# Eighteen rounds of minibinder mutations against a DeoR-like sensor domain

The target is a protein from Duganella guangzhouensis that contains the C-terminal sensor domain of a DeoR-like transcriptional repressor.

Target sequence, possibly one domain of the protein: MDQRCEREVDDARARARAIAQAAAAMCADGDTIILCGATAATMAEFLLSKRMRILTNSLGAAGRLMADSDNEVFFAGGVLRVNGSPLTATPDVGFVRGFYADRIFVGASGLSSLGLTAGDSEAEAAYHLLGQAREVIVLAESAQLRAGAGLYLCGLEQVSCVITDDQLAVGSLQTLLLAGTLVKQVNPRDRSCSTSLTRAGSASCGRSGGVSTFH

Starting minibinder, 93 residues: MRFSEEKRKKYKKKSKKNVMRIYIQLLMLMEEVESEEKRELYDKVFEQIIKLLKKLFGSEEAEEMIRYFEQNPNTMSAEELQEEAEAMLEALE

Predicted complex (target, then binder):
Amino acid sequence: MDQRCEREVDDARARARAIAQAAAAMCADGDTIILCGATAATMAEFLLSKRMRILTNSLGAAGRLMADSDNEVFFAGGVLRVNGSPLTATPDVGFVRGFYADRIFVGASGLSSLGLTAGDSEAEAAYHLLGQAREVIVLAESAQLRAGAGLYLCGLEQVSCVITDDQLAVGSLQTLLLAGTLVKQVNPRDRSCSTSLTRAGSASCGRSGGVSTFH
Amino acid sequence: MRFSEEKRKKYKKKSKKNVMRIYIQLLMLMEEVESEEKRELYDKVFEQIIKLLKKLFGSEEAEEMIRYFEQNPNTMSAEELQEEAEAMLEALE
């Protein structure tokens, strides 16, 4: 076993975990949320002390939250996919159509000025779920945001916040800030968090000359 | 706007049906899996589904359902298994 490979995997797990913990910290008792896909499912261990309404297509998150917490959990998945992650399922469309949430949490694996992308199973699930929440929160490691490949997930105008690690490239940060997206960067070693937002995301409403430097 | 008690019960019932559907699909996929990597992943999914079934239906009923469907996959089509699972769910509610 290559020891360098094992260290890189451990570092990635630590980044993913810190991002999930920061995402979970946005949640409060009484919230209704959607955990969409495998990346968002990693939030479950940090939600055990909360009392929320949670819809998910992740078997692991649903099982953990039902067994170890007082959250009210609904399982949305209806189809396993052979070529996708079997720990998540494609949402049952008839089931999810009437479910509305405060926030949806979803993973991404690519960023460009055109929007965010994700792996096949994540993007497929998000297609059915993104419209069911008032706010869209994206979880992604910074390495994934460096113009990664994948299927279209959503436009940047649809995203309320991106939570990522502290290694985000300046160009990726600028792309998100120019779109008015709130960016939270977490340090996996001490779980500290910093938040970035341009004035374009403020209540000063729409004046391009006053709040945006890229117009 | 409001998540009514009637809507909450509806989504709970649908959640039970969805977990049962996933269970049946997994049984069929495990018969056909060829890679060790996928087999290990499907074993993890199986463990999660069993926990969900026990939580949603109670341990006694879940174990009976598991025994029933594990014995019958070799004699029933996928469609027949899905129909039987749906009928069992209707009978329990």

The target site combines strand residues (R53, E72, F74, F75 and G77 to L80), a helical patch (L59, G60, A62, G63 and M66), and flanking residues that include V82, S85, L87, F95 and F99. Binder helix 1 lies along the strand residues, while helix 2 covers the helical patch.

All structures and outcomes here are computed, with each effect judged from a prediction model's rating of the interface and nothing measured in a lab. Each round mutates the current lead, which is initially the starting minibinder.

## 1. Q25I

What happens when Q25I places isoleucine in helix 1?

The mutation is expected to reduce affinity sharply. Binder Q25 hydrogen-bonds to the backbone of target G78 and L80 and rests against V79, whereas the variant cannot be placed reliably. Isoleucine's side chain cannot form hydrogen bonds, which probably explains the loss.

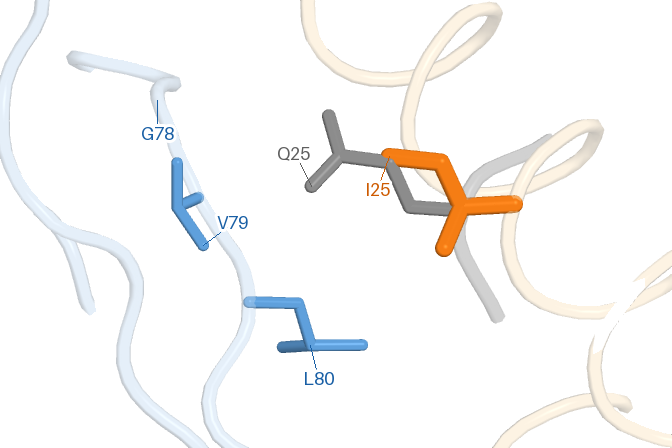
Q25I beside target G78, V79 and L80, with the old side chain in gray, the new one in orange and target residues in blue. The close-ups each come from a single predicted structure, whose polar contacts are dashed; some don't hold up in repeat predictions, and the text doesn't count them.

## 2. L26N

How does L26N, one position along, fare?

The calculation strongly disfavors it. Binder L26 makes a nonpolar contact with target L80, and with asparagine the model finds no convincing complex. A polar amide is presumably a poor partner for that leucine.

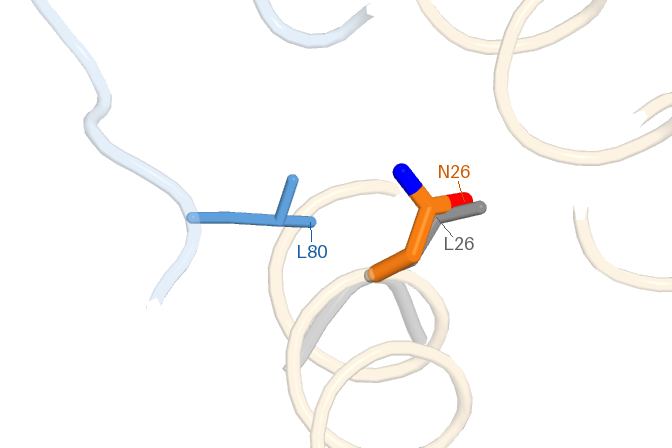
L26N near target L80, with the variant overlaid on the earlier design's pose.

## 3. F3L, V19A and Q48D

What comes of combining F3L in the opening loop, V19A in helix 1 and Q48D in helix 2?

Predicted affinity is about the same, and the mutations are not kept. Binder L3 retains target R53 and F74 but loses F99, A19 only grazes target F75, and D48 sits closer to target L59 than glutamine does. Binder L52 trades target L59 for F75, and Q25 loses its hydrogen bond to target G78. These changes may be individually minor, or they may cancel.

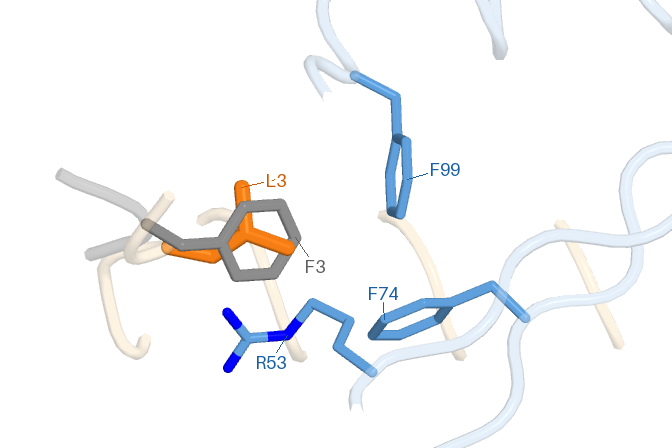
F3L with target R53, F74 and F99.

## 4. R8E, L52Q and K55A

How does the design respond to R8E in helix 1 with L52Q and K55A in helix 2?

It is expected to be a much weaker binder. In the current lead, R8 forms a salt bridge with target E72, L52 nestles among target L59, A62 and M66, and K55 meets target M66. The variant has no dependable placement. Charge repulsion and lost nonpolar contact are both plausible causes, but this round cannot separate them.

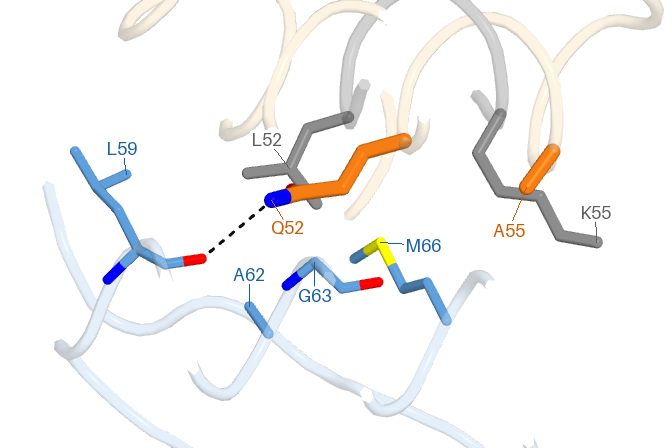
L52Q and K55A with target L59, A62, G63 and M66.

## 5. L26E

What does a negative charge in helix 1, through L26E, do?

By the model, the variant is far less likely to bind. The contact between binder L26 and target L80 gives way to an uncertain arrangement of the chains. Together with L26N, this suggests that the position needs a nonpolar side chain.

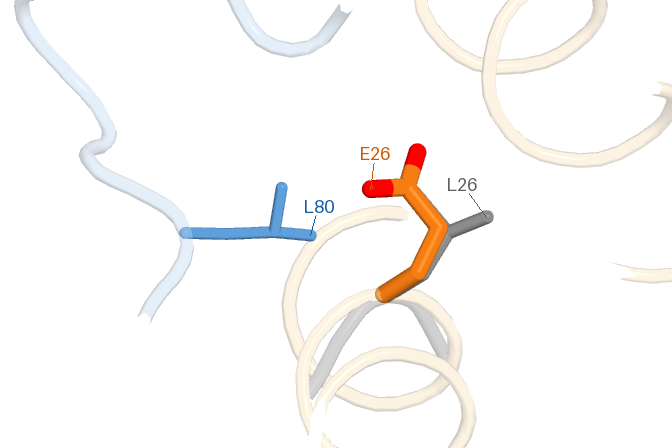
L26E near target L80, superimposed on the earlier design's pose.

## 6. F3D, S15L and Q48N

What is the joint effect of F3D, S15L and Q48N?

The trio is expected to reduce affinity greatly, and the resulting complex is too uncertain to interpret. F3D removes a ring that touches target R53, F74 and F99. S15L puts a bulky group in helix 1 where serine hydrogen-bonds to the backbone of target F75. Either seems a likelier cause than Q48N, since binder Q48 only brushes the target, but none is tested alone.

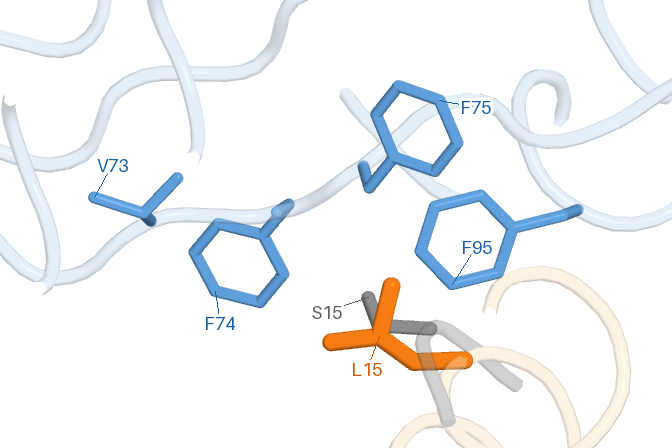
S15L with target V73, F74, F75 and F95.

## 7. F3M, K14H and L52Q

Where do F3M, K14H and L52Q take the design?

The calculation heavily disfavors them and settles on no trustworthy binding mode. They alter the binder residues facing target F74 and F99, target F95, and the target's helical patch, respectively. L52Q also appears in round 4, which casts suspicion on a polar residue there without proving it responsible.

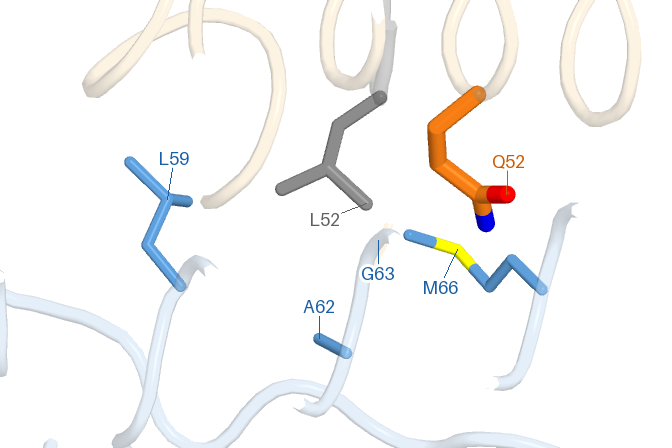
L52Q facing target L59, A62, G63 and M66.

## 8. F3V

What does F3V do by itself in the opening loop?

It is expected to give a weaker binder. Where binder F3 reaches target R53, F74 and F99, valine only skims R53. Binder Y11 also loses its contact with target F99 and its hydrogen bonds to the backbone of F95 and F99. Valine may be too short to fill this corner and support Y11, whereas the longer leucine of round 3 still reaches target F74.

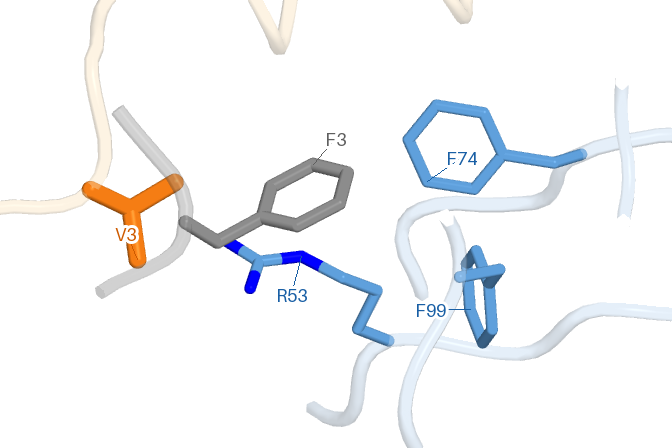
F3V with target R53, F74 and F99.

## 9. L52I

Does L52I, an exchange of isomers in helix 2, matter?

Yes, it is expected to enhance affinity, and the variant becomes the current lead. Binder I52 keeps target L59, A62 and M66 and adds G63. Its different branching may fit better over the space that glycine leaves on the target helix, while staying nonpolar. The gain comes even though binder N18 loses its packing against target F75 and Q25 its hydrogen bond to target G78.

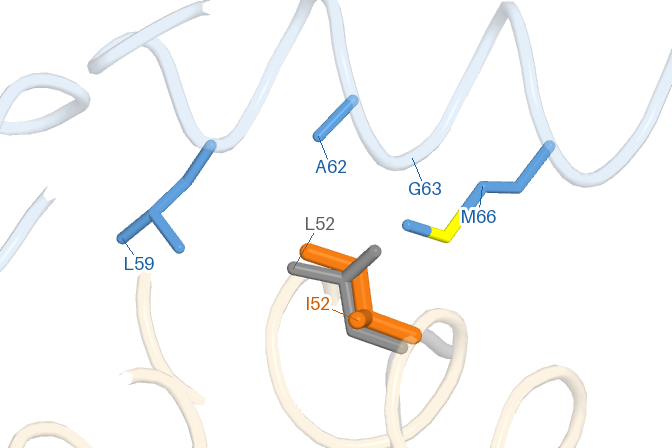
L52I with target L59, A62, G63 and M66.

## 10. I22T

How does I22T in helix 1 compare with the current lead?

The model makes it less likely to bind. Binder I22 lies against target G78, V79 and L80, while threonine touches target L59 instead. Binder V45 loses target L80, and binder Q48 and I49 lose target L59. New contacts from binder M1 and N18 do not compensate, suggesting that nonpolar bulk at position 22 helps seat both helices.

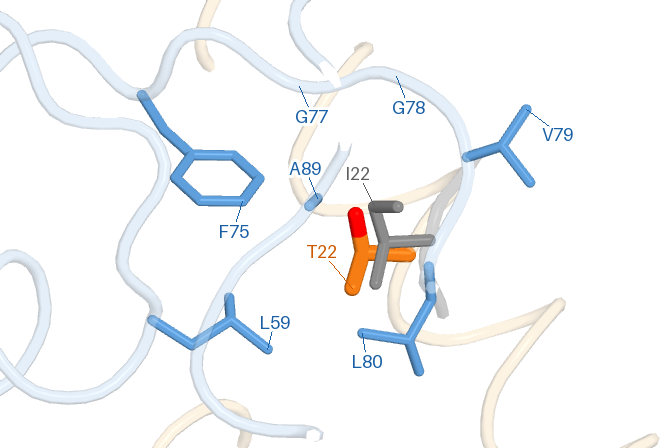
I22T amid target residues including L59, F75, G78, V79 and L80.

## 11. N74D

What follows from N74D in binder helix 3?

Expected affinity is essentially unchanged, so the current lead stays. Neither side chain makes steady contact with the target, which probably explains the indifference. Elsewhere, binder Q25 regains its hydrogen bond to target G78, and V45 loses target L80.

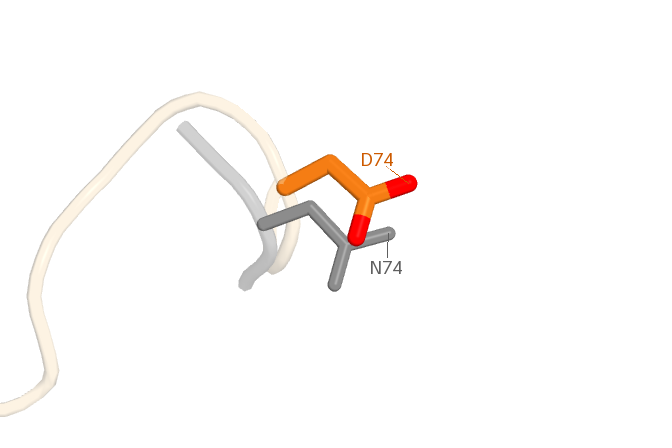
N74D, with no target residue close enough to draw.

## 12. N18K, Q25E and K51E

What if N18K, Q25E and K51E change the charges on helices 1 and 2?

A far weaker binder is expected. In the current lead, N18 and Q25 hydrogen-bond to the backbone of target F75 and L80, respectively, and K51 touches target G63. The variant cannot be docked with confidence. Losing the amides may break the backbone pairing, as glutamate's side chain normally cannot donate a hydrogen bond and lysine's is long, though no mutation is isolated.

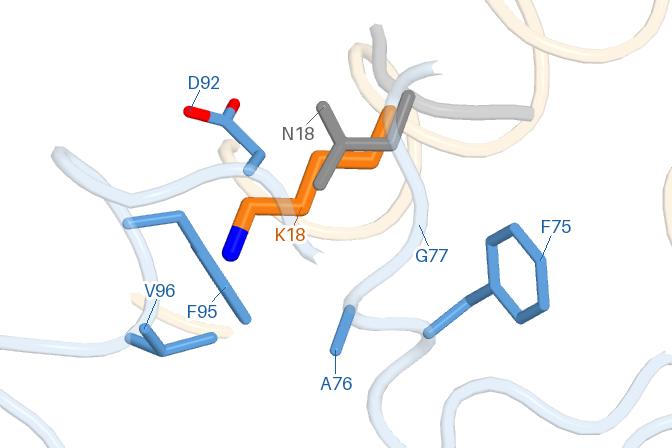
N18K overlaid on the earlier design's pose, near target F75, A76, G77, D92, F95 and V96.

## 13. S15D

How does the model judge S15D in helix 1?

The mutation is disfavored by the calculation. Binder D15 keeps the hydrogen bond to the backbone of target F75 and adds contact with F74, F75 and F95, but binder N18 loses its own bond to that backbone. Burying a charge among aromatic rings probably costs more than the added contact returns.

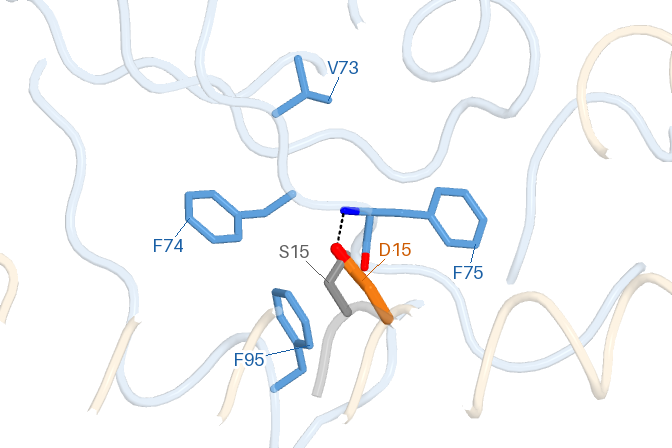
S15D with target V73, F74, F75 and F95.

## 14. Y11S, V45L and Q48R

What results from Y11S in helix 1 alongside V45L and Q48R in helix 2?

Binding becomes much less likely, by the model, and no reliable complex emerges. Binder Y11 lies against target F74, F95 and G98, a span that serine could hardly cover. The other mutations enlarge V45, beside target L80, P86 and L87, and Q48, beside target L59 and G60. A cavity, crowding or both could be responsible.

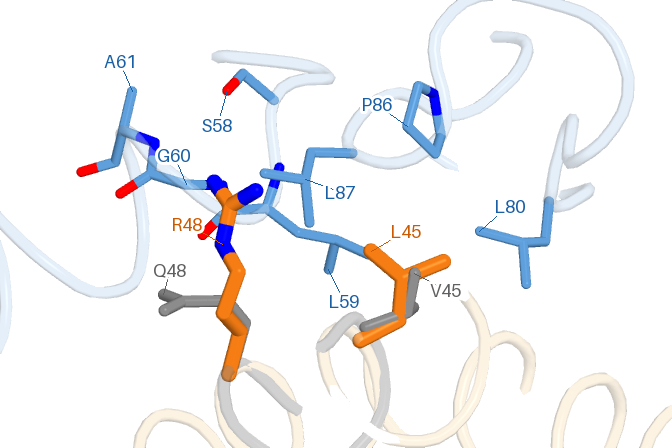
V45L and Q48R on the earlier design's pose, near target residues including L59, G60, L80, P86 and L87.

## 15. K44Q

Does removing a charge from helix 2 with K44Q shift the prediction?

The calculation shows no real preference, and the mutation is not carried forward. Lysine and glutamine both have only glancing contact with target L87, so the position appears peripheral. Binder Q25 again recovers its hydrogen bond to target G78 without evident benefit.

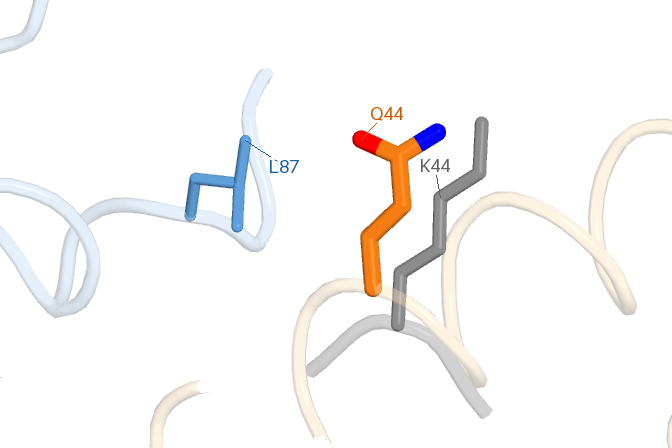
K44Q near target L87.

## 16. L26Y, I49T and L56I

How do L26Y, I49T and L56I fare together?

They are expected to reduce affinity severely, leaving the binder's position unresolved. In the current lead, L26 meets target L80, I49 meets target L59, and L56 just reaches target M66. Tyrosine may be too large and threonine too polar for these leucine partners, but their separate effects are unknown.

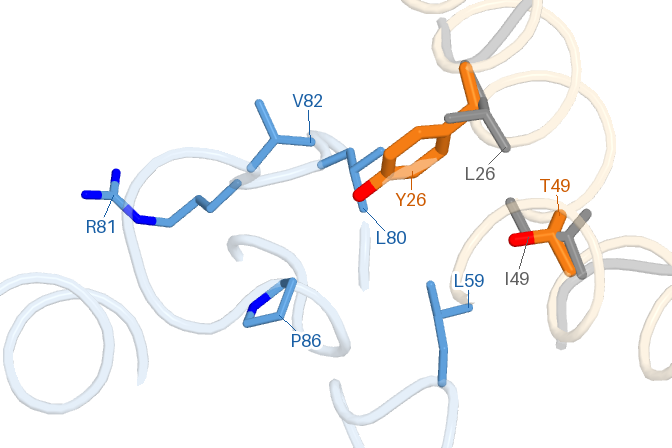
I49T and L26Y on the earlier design's pose, with target L59, L80, R81, V82 and P86.

## 17. K14G

What happens when K14G removes a side chain from helix 1?

The variant is expected to be a stronger binder and becomes the current lead, retaining L52I. Binder K14 leans on target F95, which glycine scarcely reaches. Binder Y11 leaves target G98 and hydrogen-bonds to the backbone of R97 instead, while N18 regains its packing against target F75 and Q25 its bond to target G78. Removing lysine may let the helix settle, although the contacts do not clearly explain the gain.

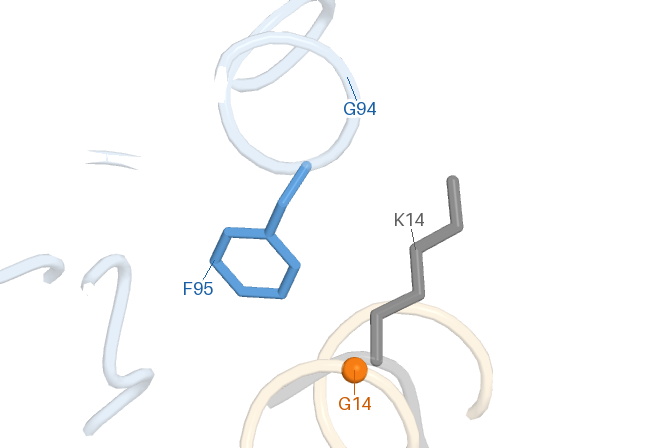
K14G beside target G94 and F95.

## 18. L41Q, Q48D and K55H

What do L41Q, Q48D and K55H do along helix 2?

The calculation favors them, and all three join the current lead. Binder position 41 exchanges nonpolar contact with target P86 for a hydrogen bond to target S85. D48 keeps target L59 and G60, and H55 keeps target M66. The new hydrogen bond is a plausible contributor, but credit belongs to the set.

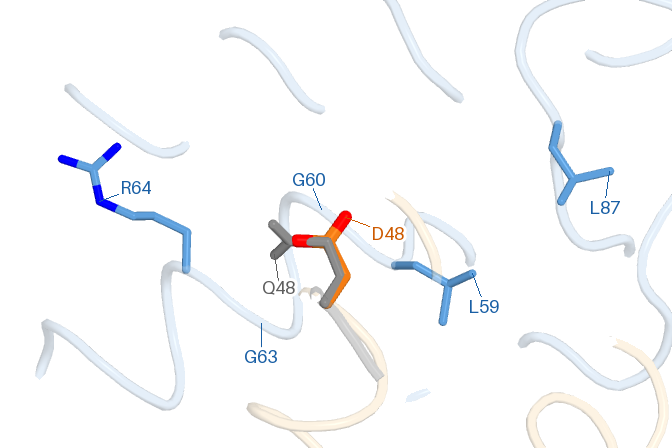
Q48D with target L59, G60, G63, R64 and L87.

## The resulting design

The best design carries K14G, L41Q, Q48D, L52I and K55H. Its interface is confidently predicted, and it is expected to be a much stronger binder than the starting design.

Final sequence: MRFSEEKRKKYKKGSKKNVMRIYIQLLMLMEEVESEEKREQYDKVFEDIIKILKHLFGSEEAEEMIRYFEQNPNTMSAEELQEEAEAMLEALE

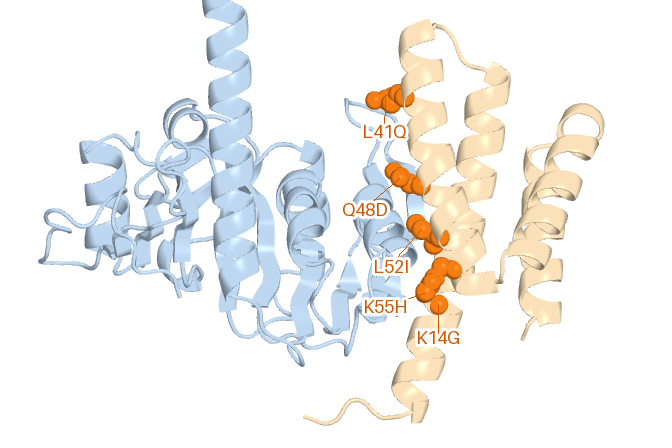
The whole final complex, with the target in pale blue, the binder in pale orange and side chains that differ from the start as orange spheres.

## What this target wants from a binder

Along the target's strand, the predictions favor neutral polar side chains that can bond to backbone: binder S15 and N18 at target F75, and Q25 at target L80. Beside them, they favor aliphatic I22 and L26 against target L80. Binder F3 and Y11 supply large rings for the target's F74, F95 and F99 cluster, with glycine preferred to lysine at nearby binder position 14, and R8 pairs with target E72.

On helix 2, the predictions favor isoleucine at position 52 against target L59, A62, G63 and M66, flanked by the binder's nonpolar I49 and L56. Binder Q41, D48 and H55 are favored as a group, while positions 44 and 74 appear indifferent to the substitutions tried.

The predictions argue against polar residues at binder positions 22 and 26, aspartate at 15, a short side chain such as valine at 3, and loss of hydrogen bonding at 25. Glutamine at 52 and replacements of R8, Y11 or N18 also look risky, though that evidence comes only from combined mutations.